Researcher: This site on UPF0502 protein Daro_2469 sets greasy leucines among charged side chains, so how does a nanobody cover the one while accommodating the other?

The target is: MAESTPKLSLLETRILGTLVEKQRTVPDTYPLSVNALMAGCNQKTSRNPVIETSEAEIVHALDSLKDLGLVREVSGSRVSRFEHLFEKALGVPTQASALLTVLMLRGPQTAGELRLNCERLHRFADISSVEAFLEELAAKEDGALVVELPRLPGSRENRWMHLLSGEPMIEAGAAGRSPSTGMQDIEELRARVSSLEAEVAELRALLLERSRE

The starting nanobody is: QVQLQESGGGLVQPGSSLRLSCAASGFDFGGYFMHWVRQAPGKGPEWVSIIHLMFQGTNYATSVKGRFSISRDNPSKTLYLQMNSLRPEDSAVYYCARSDEPASESDVEELLDYRGQGTQVTVSS

Computed backbone of the complex, before any changes:
């Protein structure tokens, strides 16, 4: 990932996904007010996890997304309305945007599931075209936007997940990451823990020294 | 409503540096592509540089690449142009401008519709 790439919260990705979805599926209501956006974020269907967010939480997240150039407030309306800049900001085509959207709204999915769940946003000709866009997103020069997850026990296909919130959490019972990738992550965590432990030890020594004075 | 206010120009000698600023108000600054455009006396406008939205970076006209650096600070709604190794041919009124889409040299006339009042940069003996 590029050094300047932000890590988005669950609510931030939910907001972005909802805006893209509603733009494509109910354009007459788009751009969305805060109240409409809250309703879309809190939907019980086409959302995983199901969440219950407030208007205050959405306004706070929108401020962050505006500073990141991912959403924009539409001028000239008495009620504040918001549009996404997702495709422009990431430099991705509408097909790739659709895949990222359903990943943000529903979580990890196989390419076959993505094709089905994207039908209202973009109709892919076949699973191969979905896989081609996913591979392009994974190989993006300015930072990968998706990753292929380890195969679940009993599954014939690997799932994919977006990287907009950082590395995804592996579900219980799933096979671990590939040995080389998992080893790199473990080594990085071990190094960070060691560094933090050294810093804590140093601070404790300084505090003890000051308390004797 | 929409306002762009350039500042930081002045009279300097060749080889000098200047930093231009552009204060933005009345619109959602972080959601726009931002540009510097310049216009010398008796010449048409010349596109200088673009800074994209957060995830995509910057580009420059060939005549300034390597010497000029564009940047933005979205929380303070400010655009900057660091100009190094200034030459007499850099003398112009410098404008900041916004756009909804990426733009470059071929779009400079459209960018003039969304610019500030400009700041004069003069590089001479």
């Amino acid at each position: 990932m590029a050094e300047s790439t932000p890590k988005l919260s669950l609510l931030e990705t939910r907001i972005l996904g909802t805006l893209v979805e509603k733009q494509r599926t109910v354009p007459d209501t788009y751009p969305l007010s805060v109240n409409a956006l809250m309703a879309g974020c809190n939907q019980k269907t086409s959302r995983n996890p199901v969440i219950e967010t407030s208007e205050a939480e959405i306004v706070h997240a929108l401020d962050s997304l505006k500073d990141l150039g991912l959403v924009r407030e539409v001028s000239g309306s008495r009620v504040s309305r918001f549009e996404h800049l997702f495709e422009k900001a990431l430099g991705v085509p509408t097909q790739a945007s659709a895949l990222l959207t359903v990943l943000m709204l529903r979580g990890p999915q196989t390419a076959g599931e993505l094709r089905l769940n994207c039908e209202r946003l973009h109709r892919f000709a076949d699973i191969s075209s979905v896989e081609a866009f996913l591979e392009e997103l994974a190989a993006k020069e300015d930072g990968a936007l998706v990753v292929e997850l380890p195969r679940l026990p009993g599954s014939r296909e690997n799932r994919w997940m977006h990287l907009l919130s950082g590395e995804p959490m592996i579900e219980a019972g799933a096979a671990g990451r590939s040995p080389s990738t998992g080893m790199q992550d473990i080594e990085e965590l071990r190094a960070r823990v060691s560094s933090l432990e050294a810093e804590v030890a140093e601070l404790r020594a300084l505090l003890l020294e000051r308390s004797r004075e | 409503q929409v306002q762009l206010q350039e500042s930081g120009g002045g009279l300097v000698q060749p080889g000098s540096s200047l930093r231009l600023s552009c204060a933005a108000s009345g619109f959602d600054f972080g959601g726009y592509f931002m540009h510097w455009v310049r216009q010398a006396p008796g010449k048409g406008p010349e596109w200088v540089s673009i800074i994209h939205l957060m995830f995509q970076g910057t580009n420059y006209a060939t005549s300034v690449k390597g010497r000029f650096s564009i940047s933005r600070d979205n929380p303070s709604k400010t655009l900057y142009l660091q100009m190094n190794s200034l030459r007499p041919e850099d003398s112009a009124v410098y404008y900041c401008a916004r756009s909804d889409e990426p733009a470059s040299e071929s779009d400079v006339e459209e960018l003039l519709d969304y610019r500030g009042q400009g700041t004069q940069v003069t590089v001479s003996s």

Modeller: Structures and outcomes here both come from a model's prediction of the interface, not from measurement. Numbering runs sequentially along each chain, without an antibody scheme. Initially, the binder's CDR2 lies against the leucines, while CDR1 and CDR3 meet target Arg72 and Lys88.

Researcher: What do G31N and D100E do?

Modeller: They are expected to hurt. Binder Gly31 in CDR1 hydrogen-bonds through its backbone to target Arg72, which also forms a salt bridge with CDR3's Asp100. Larger side chains may disturb that arrangement even with charge preserved, but the variant has no reliable pose.

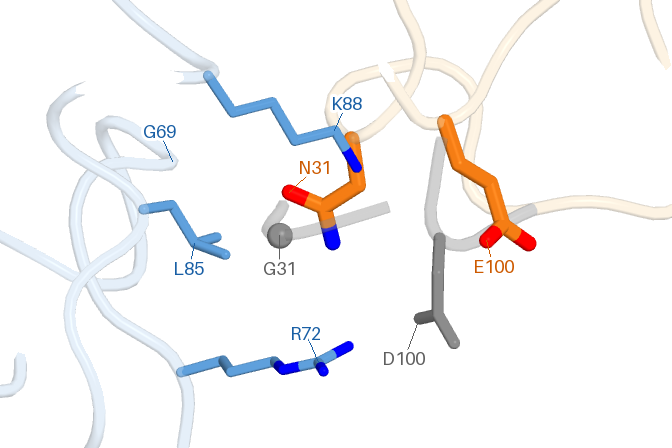
G31N and D100E near target Arg72 and Lys88, with old side chains gray, new ones orange and target residues blue. These views use one predicted model apiece and draw its polar contacts as dashes; some don't hold up in repeat predictions, and the text doesn't count them.

Researcher: And G31P with D100R?

Modeller: A predicted loss against the start, with uncertain placement. Proline restricts the binder's backbone, and arginine puts positive charge where aspartate pairs with target Arg72. Either could be responsible.

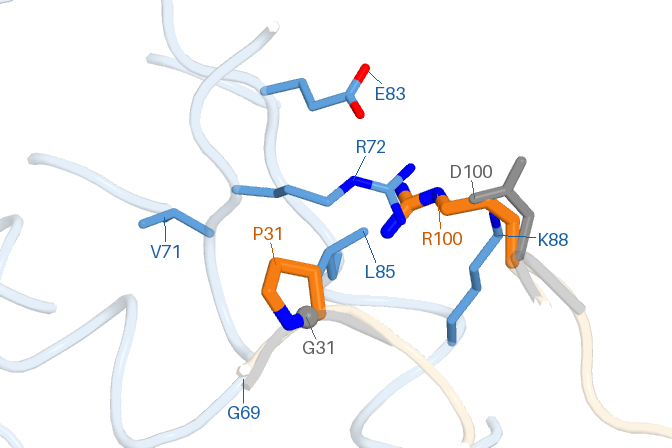
G31P and D100R, laid onto the earlier pose near target Arg72 and Lys88.

Researcher: How about F55L, Q56L and D100E?

Modeller: The predicted loss is large. In CDR2, Phe55 rests against target Thr5, Pro6, Leu70 and Leu90, while Gln56 hydrogen-bonds to the target's Lys88 backbone. A leucine side chain cannot make that bond, though without a dependable structure or separate swaps, the cause stays open.

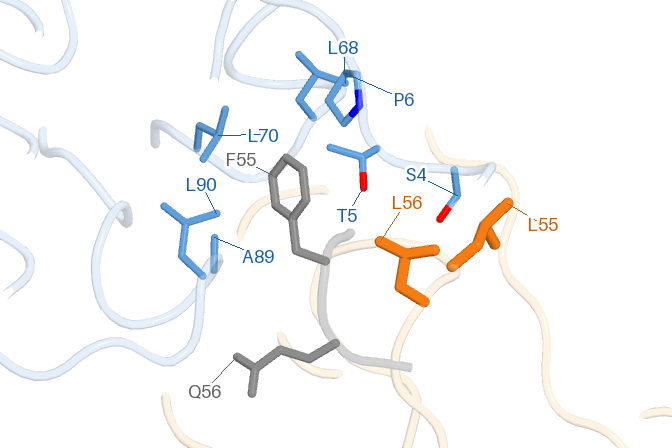
F55L and Q56L, laid onto the earlier pose near target Pro6, Leu70 and Leu90.

Researcher: What about Y32T with L53I?

Modeller: That pair is expected to hurt badly. Binder Tyr32 leans on target Arg72, and binder Leu53 fits against target Leu85, Lys88 and Ala89. The new contacts are unresolved, but both replacements branch close to the backbone and may fit these surfaces poorly.

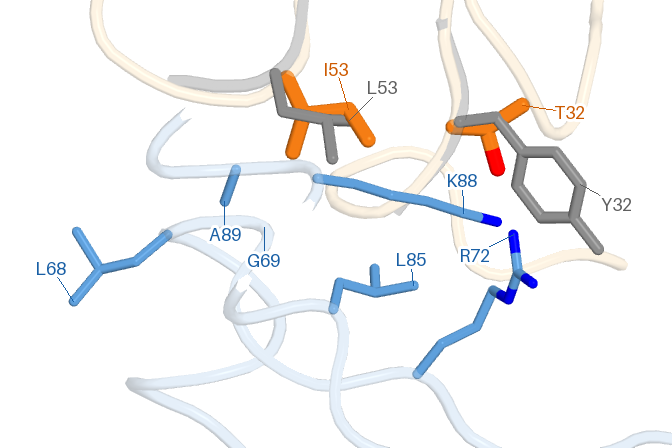
Y32T and L53I, superimposed on the earlier pose near target Arg72, Leu85 and Ala89.

Researcher: F33D and E101W?

Modeller: They give a predicted loss, so the start remains the current lead. Target Lys88 touches CDR1's Phe33 and forms a salt bridge with CDR3's Glu101. The swaps remove that ring and that acid, and no trustworthy pose shows whether their replacements compensate.

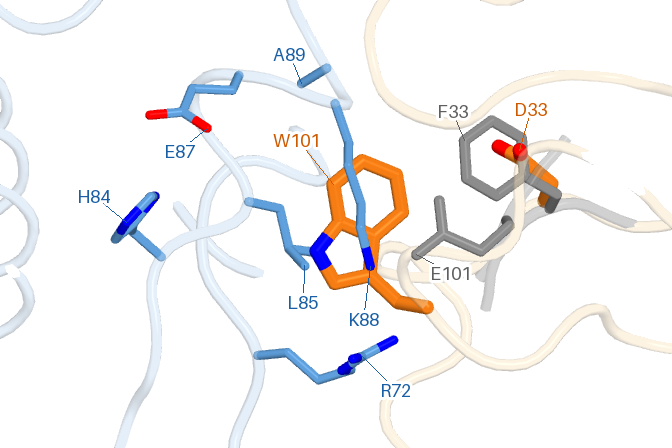
F33D and E101W, laid onto the earlier pose around target Lys88.

Researcher: What happens with F55L and G57K?

Modeller: This round is expected to help, and both CDR2 swaps enter the current lead. Lys57 forms a salt bridge with target Asp142, where glycine had no steady partner, although it also approaches the like-charged target Lys140. Binder Leu55 keeps only target Leu90, while neighbouring Met54 picks up target Leu70 and Leu90. Binder Gln56 loses its hydrogen bond. The new charge pair and repacking may outweigh the lost contacts.

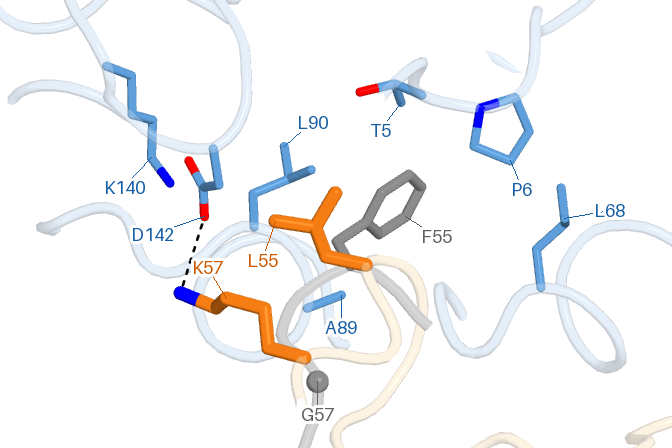
F55L and G57K beside target Leu90, Lys140 and Asp142.

Researcher: From there, D28N, G30S and L55M?

Modeller: A large predicted loss, with no settled pose. CDR1's Asp28 lies against target Arg72 and hydrogen-bonds to the target's Glu73 backbone, so neutralising it may cost attraction to the arginine. However, binder Gly30, which grazes target Lys66 and Gly69, changes too, as does the leucine facing target Leu90.

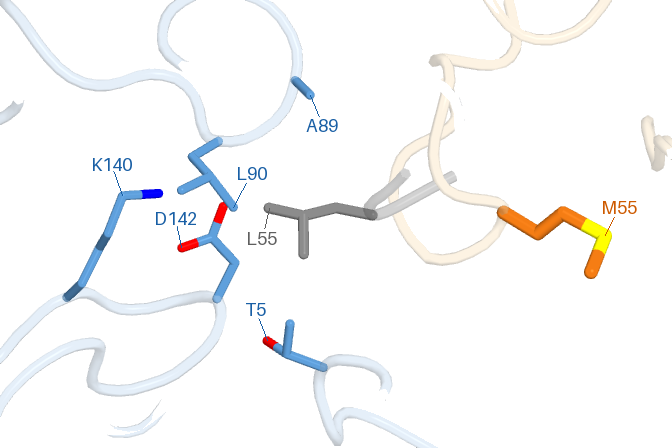
L55M, superimposed on the earlier pose near target Ala89 and Leu90.

Researcher: And D28Y with G31K?

Modeller: These are expected to hurt considerably. Both binder positions contact target Arg72 in the current lead. Removing an acid and adding a lysine there plausibly creates repulsion, though the variant's geometry is uncertain.

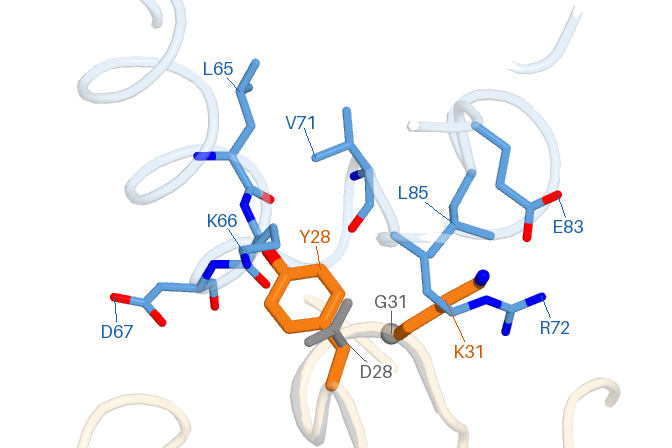
D28Y and G31K, laid onto the earlier pose near target Lys66 and Arg72.

Researcher: How do Y32F and L55H fare?

Modeller: The prediction is a loss. Binder Phe32 still meets target Arg72, binder His55 still meets target Leu90, and binder Met54 adds target Ala89, so the contacts do not explain it. Histidine's polarity or the missing tyrosine hydroxyl might matter.

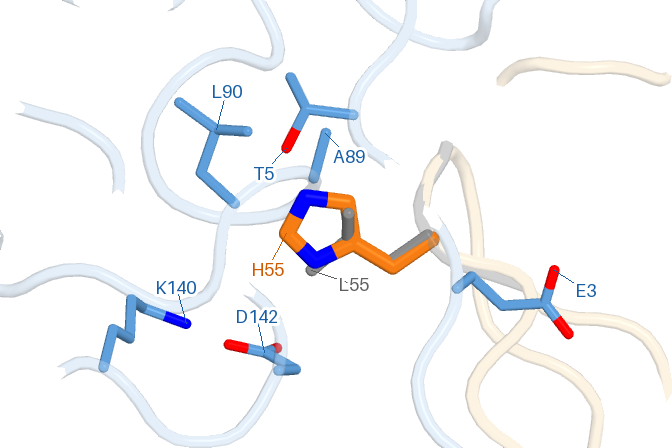
L55H beside target Ala89 and Leu90.

Researcher: What of M54F, K57R and E105D?

Modeller: They bring a large predicted gain, and all are carried forward. Binder Met54 touches target Thr5, Pro6, Leu70 and Leu90. Phenylalanine keeps those, adds target Leu68 and Ala89, and makes a backbone-to-backbone hydrogen bond with Leu68. Binder Arg57 retains the salt bridge to target Asp142, and CDR3 position 105 has no steady contact either way. A broad, rigid ring filling the hydrophobic patch is a plausible explanation, but no variant isolates it.

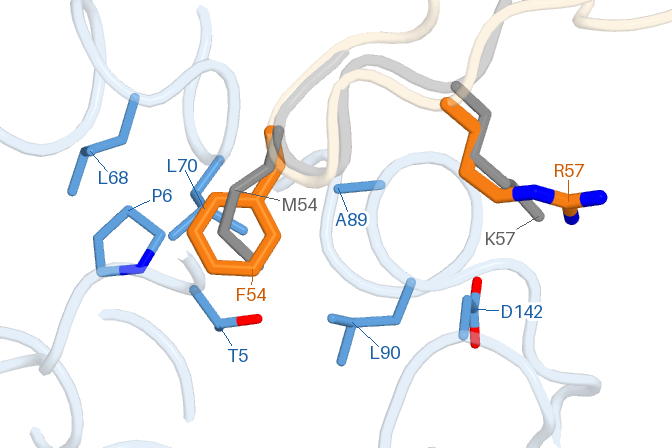
M54F and K57R among target Pro6, Leu68, Leu70, Leu90 and Asp142.

Researcher: Then R57K with E109L?

Modeller: This is expected to help, and it becomes the current lead. Binder Lys57 touches target Asp142 without arginine's salt bridge, and CDR3 position 109 makes no lasting target contact before or after. The contacts leave this gain unexplained.

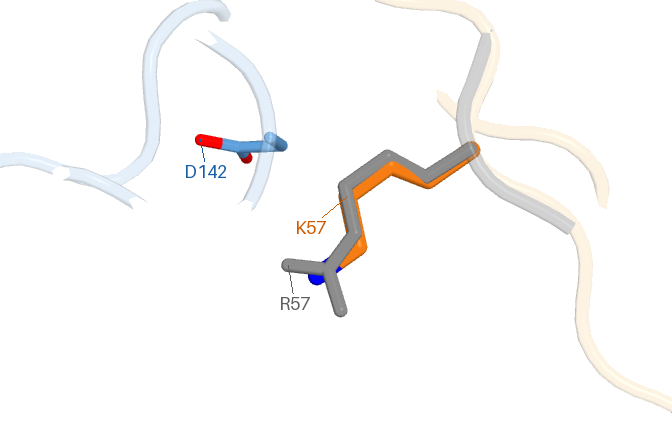
R57K beside target Asp142.

Researcher: G31Q, F54V and E101W?

Modeller: A steep loss is predicted, and the binder cannot be placed reliably. Valine is probably too small for the patch under binder Phe54, which now includes target Leu8. The other swaps replace the glycine bonded to target Arg72 and the acid paired with target Lys88, so blame may be shared.

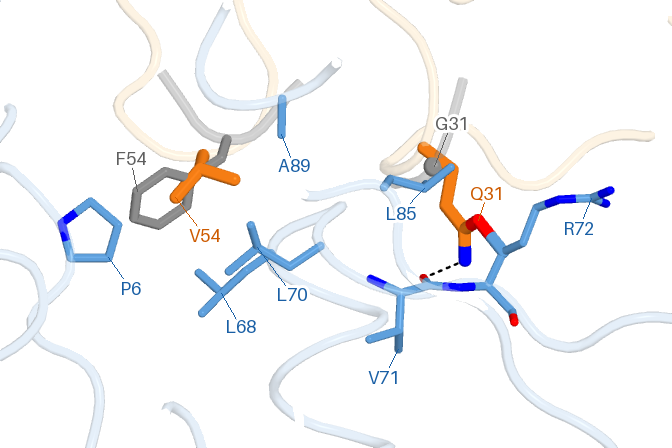
F54V and G31Q near target Leu68, Leu70 and Arg72.

Researcher: What do D28S, L53P and D100R give?

Modeller: They are expected to hurt severely. The binder gives up both acids beside target Arg72 and gains a positive charge there. Proline also replaces the leucine resting on target Leu85 and Ala89 and might distort CDR2. These are inferences, since no clear pose emerges.

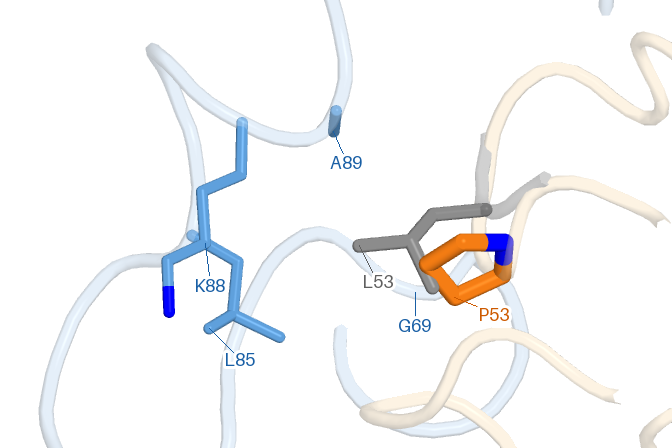
L53P, laid onto the earlier pose near target Leu85 and Ala89.

Researcher: And F33Y with L53N?

Modeller: That is a large predicted loss, without a dependable structure. Binder Phe33 only brushes target Lys88 in the current lead, so suspicion falls more on placing polar asparagine against target Leu85 and Ala89.

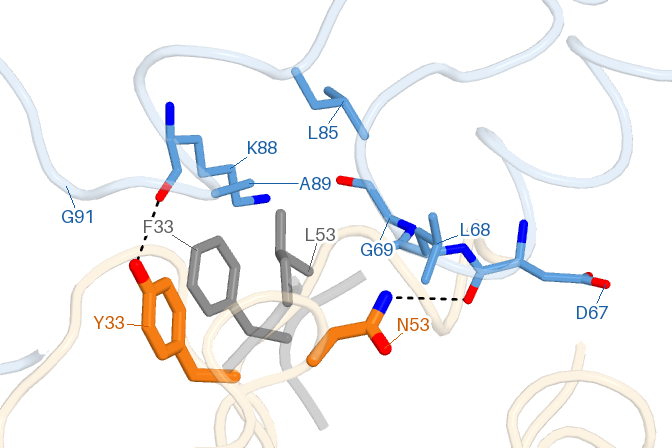
L53N and F33Y near target Leu85, Lys88 and Ala89.

Researcher: How about F33E with L53V?

Modeller: The pair is expected to hurt greatly, and its placement is unclear. Valine stays hydrophobic but may fall short of target Leu85 and Ala89. Any attraction between the new glutamate and target Lys88 appears insufficient to compensate.

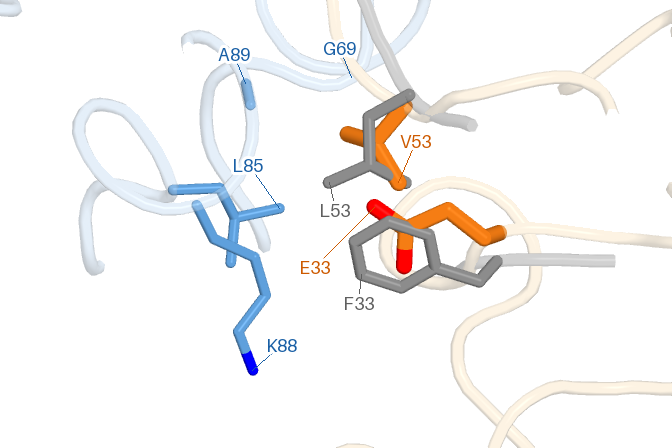
L53V and F33E near target Leu85, Lys88 and Ala89.

Researcher: Which design ranks highest overall?

Modeller: The current lead, carrying M54F, F55L, G57K, E105D and E109L. It shows a large predicted gain over the start, with moderate confidence in its modelled interface.

Its sequence is: QVQLQESGGGLVQPGSSLRLSCAASGFDFGGYFMHWVRQAPGKGPEWVSIIHLFLQKTNYATSVKGRFSISRDNPSKTLYLQMNSLRPEDSAVYYCARSDEPASDSDVLELLDYRGQGTQVTVSS

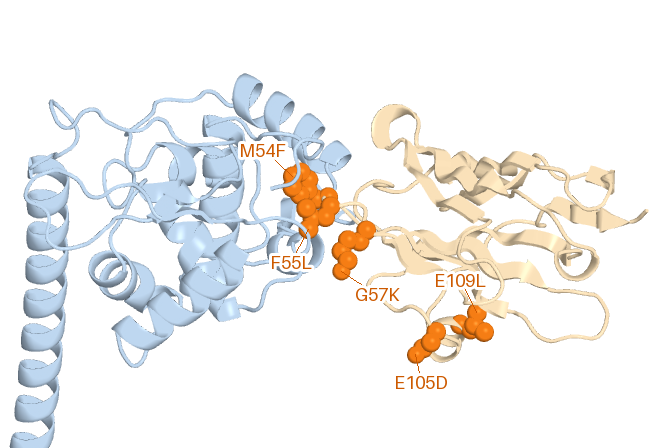
The whole final complex, with the target pale blue, the binder pale orange and side chains that differ from the start as orange spheres.

Researcher: So what does this target want from a binder?

Modeller: The predictions favor a hydrophobic CDR2, with Leu53 against target Leu85 and Ala89, aromatic Phe54 across the patch around target Pro6, Leu68 and Leu70, and Leu55 on target Leu90. Lysine or arginine at binder position 57 suits target Asp142.

Around that core, they favor keeping binder Asp28, Gly31, Tyr32 and Asp100 about target Arg72, binder Glu101 opposite target Lys88, and framework Asn74, never varied, against target Asp67. They argue against removing those acids, adding positive charge near target Arg72, shrinking binder Phe54 or replacing binder Leu53, even with similar side chains. Because the swaps come in groups, each single-position preference remains an inference.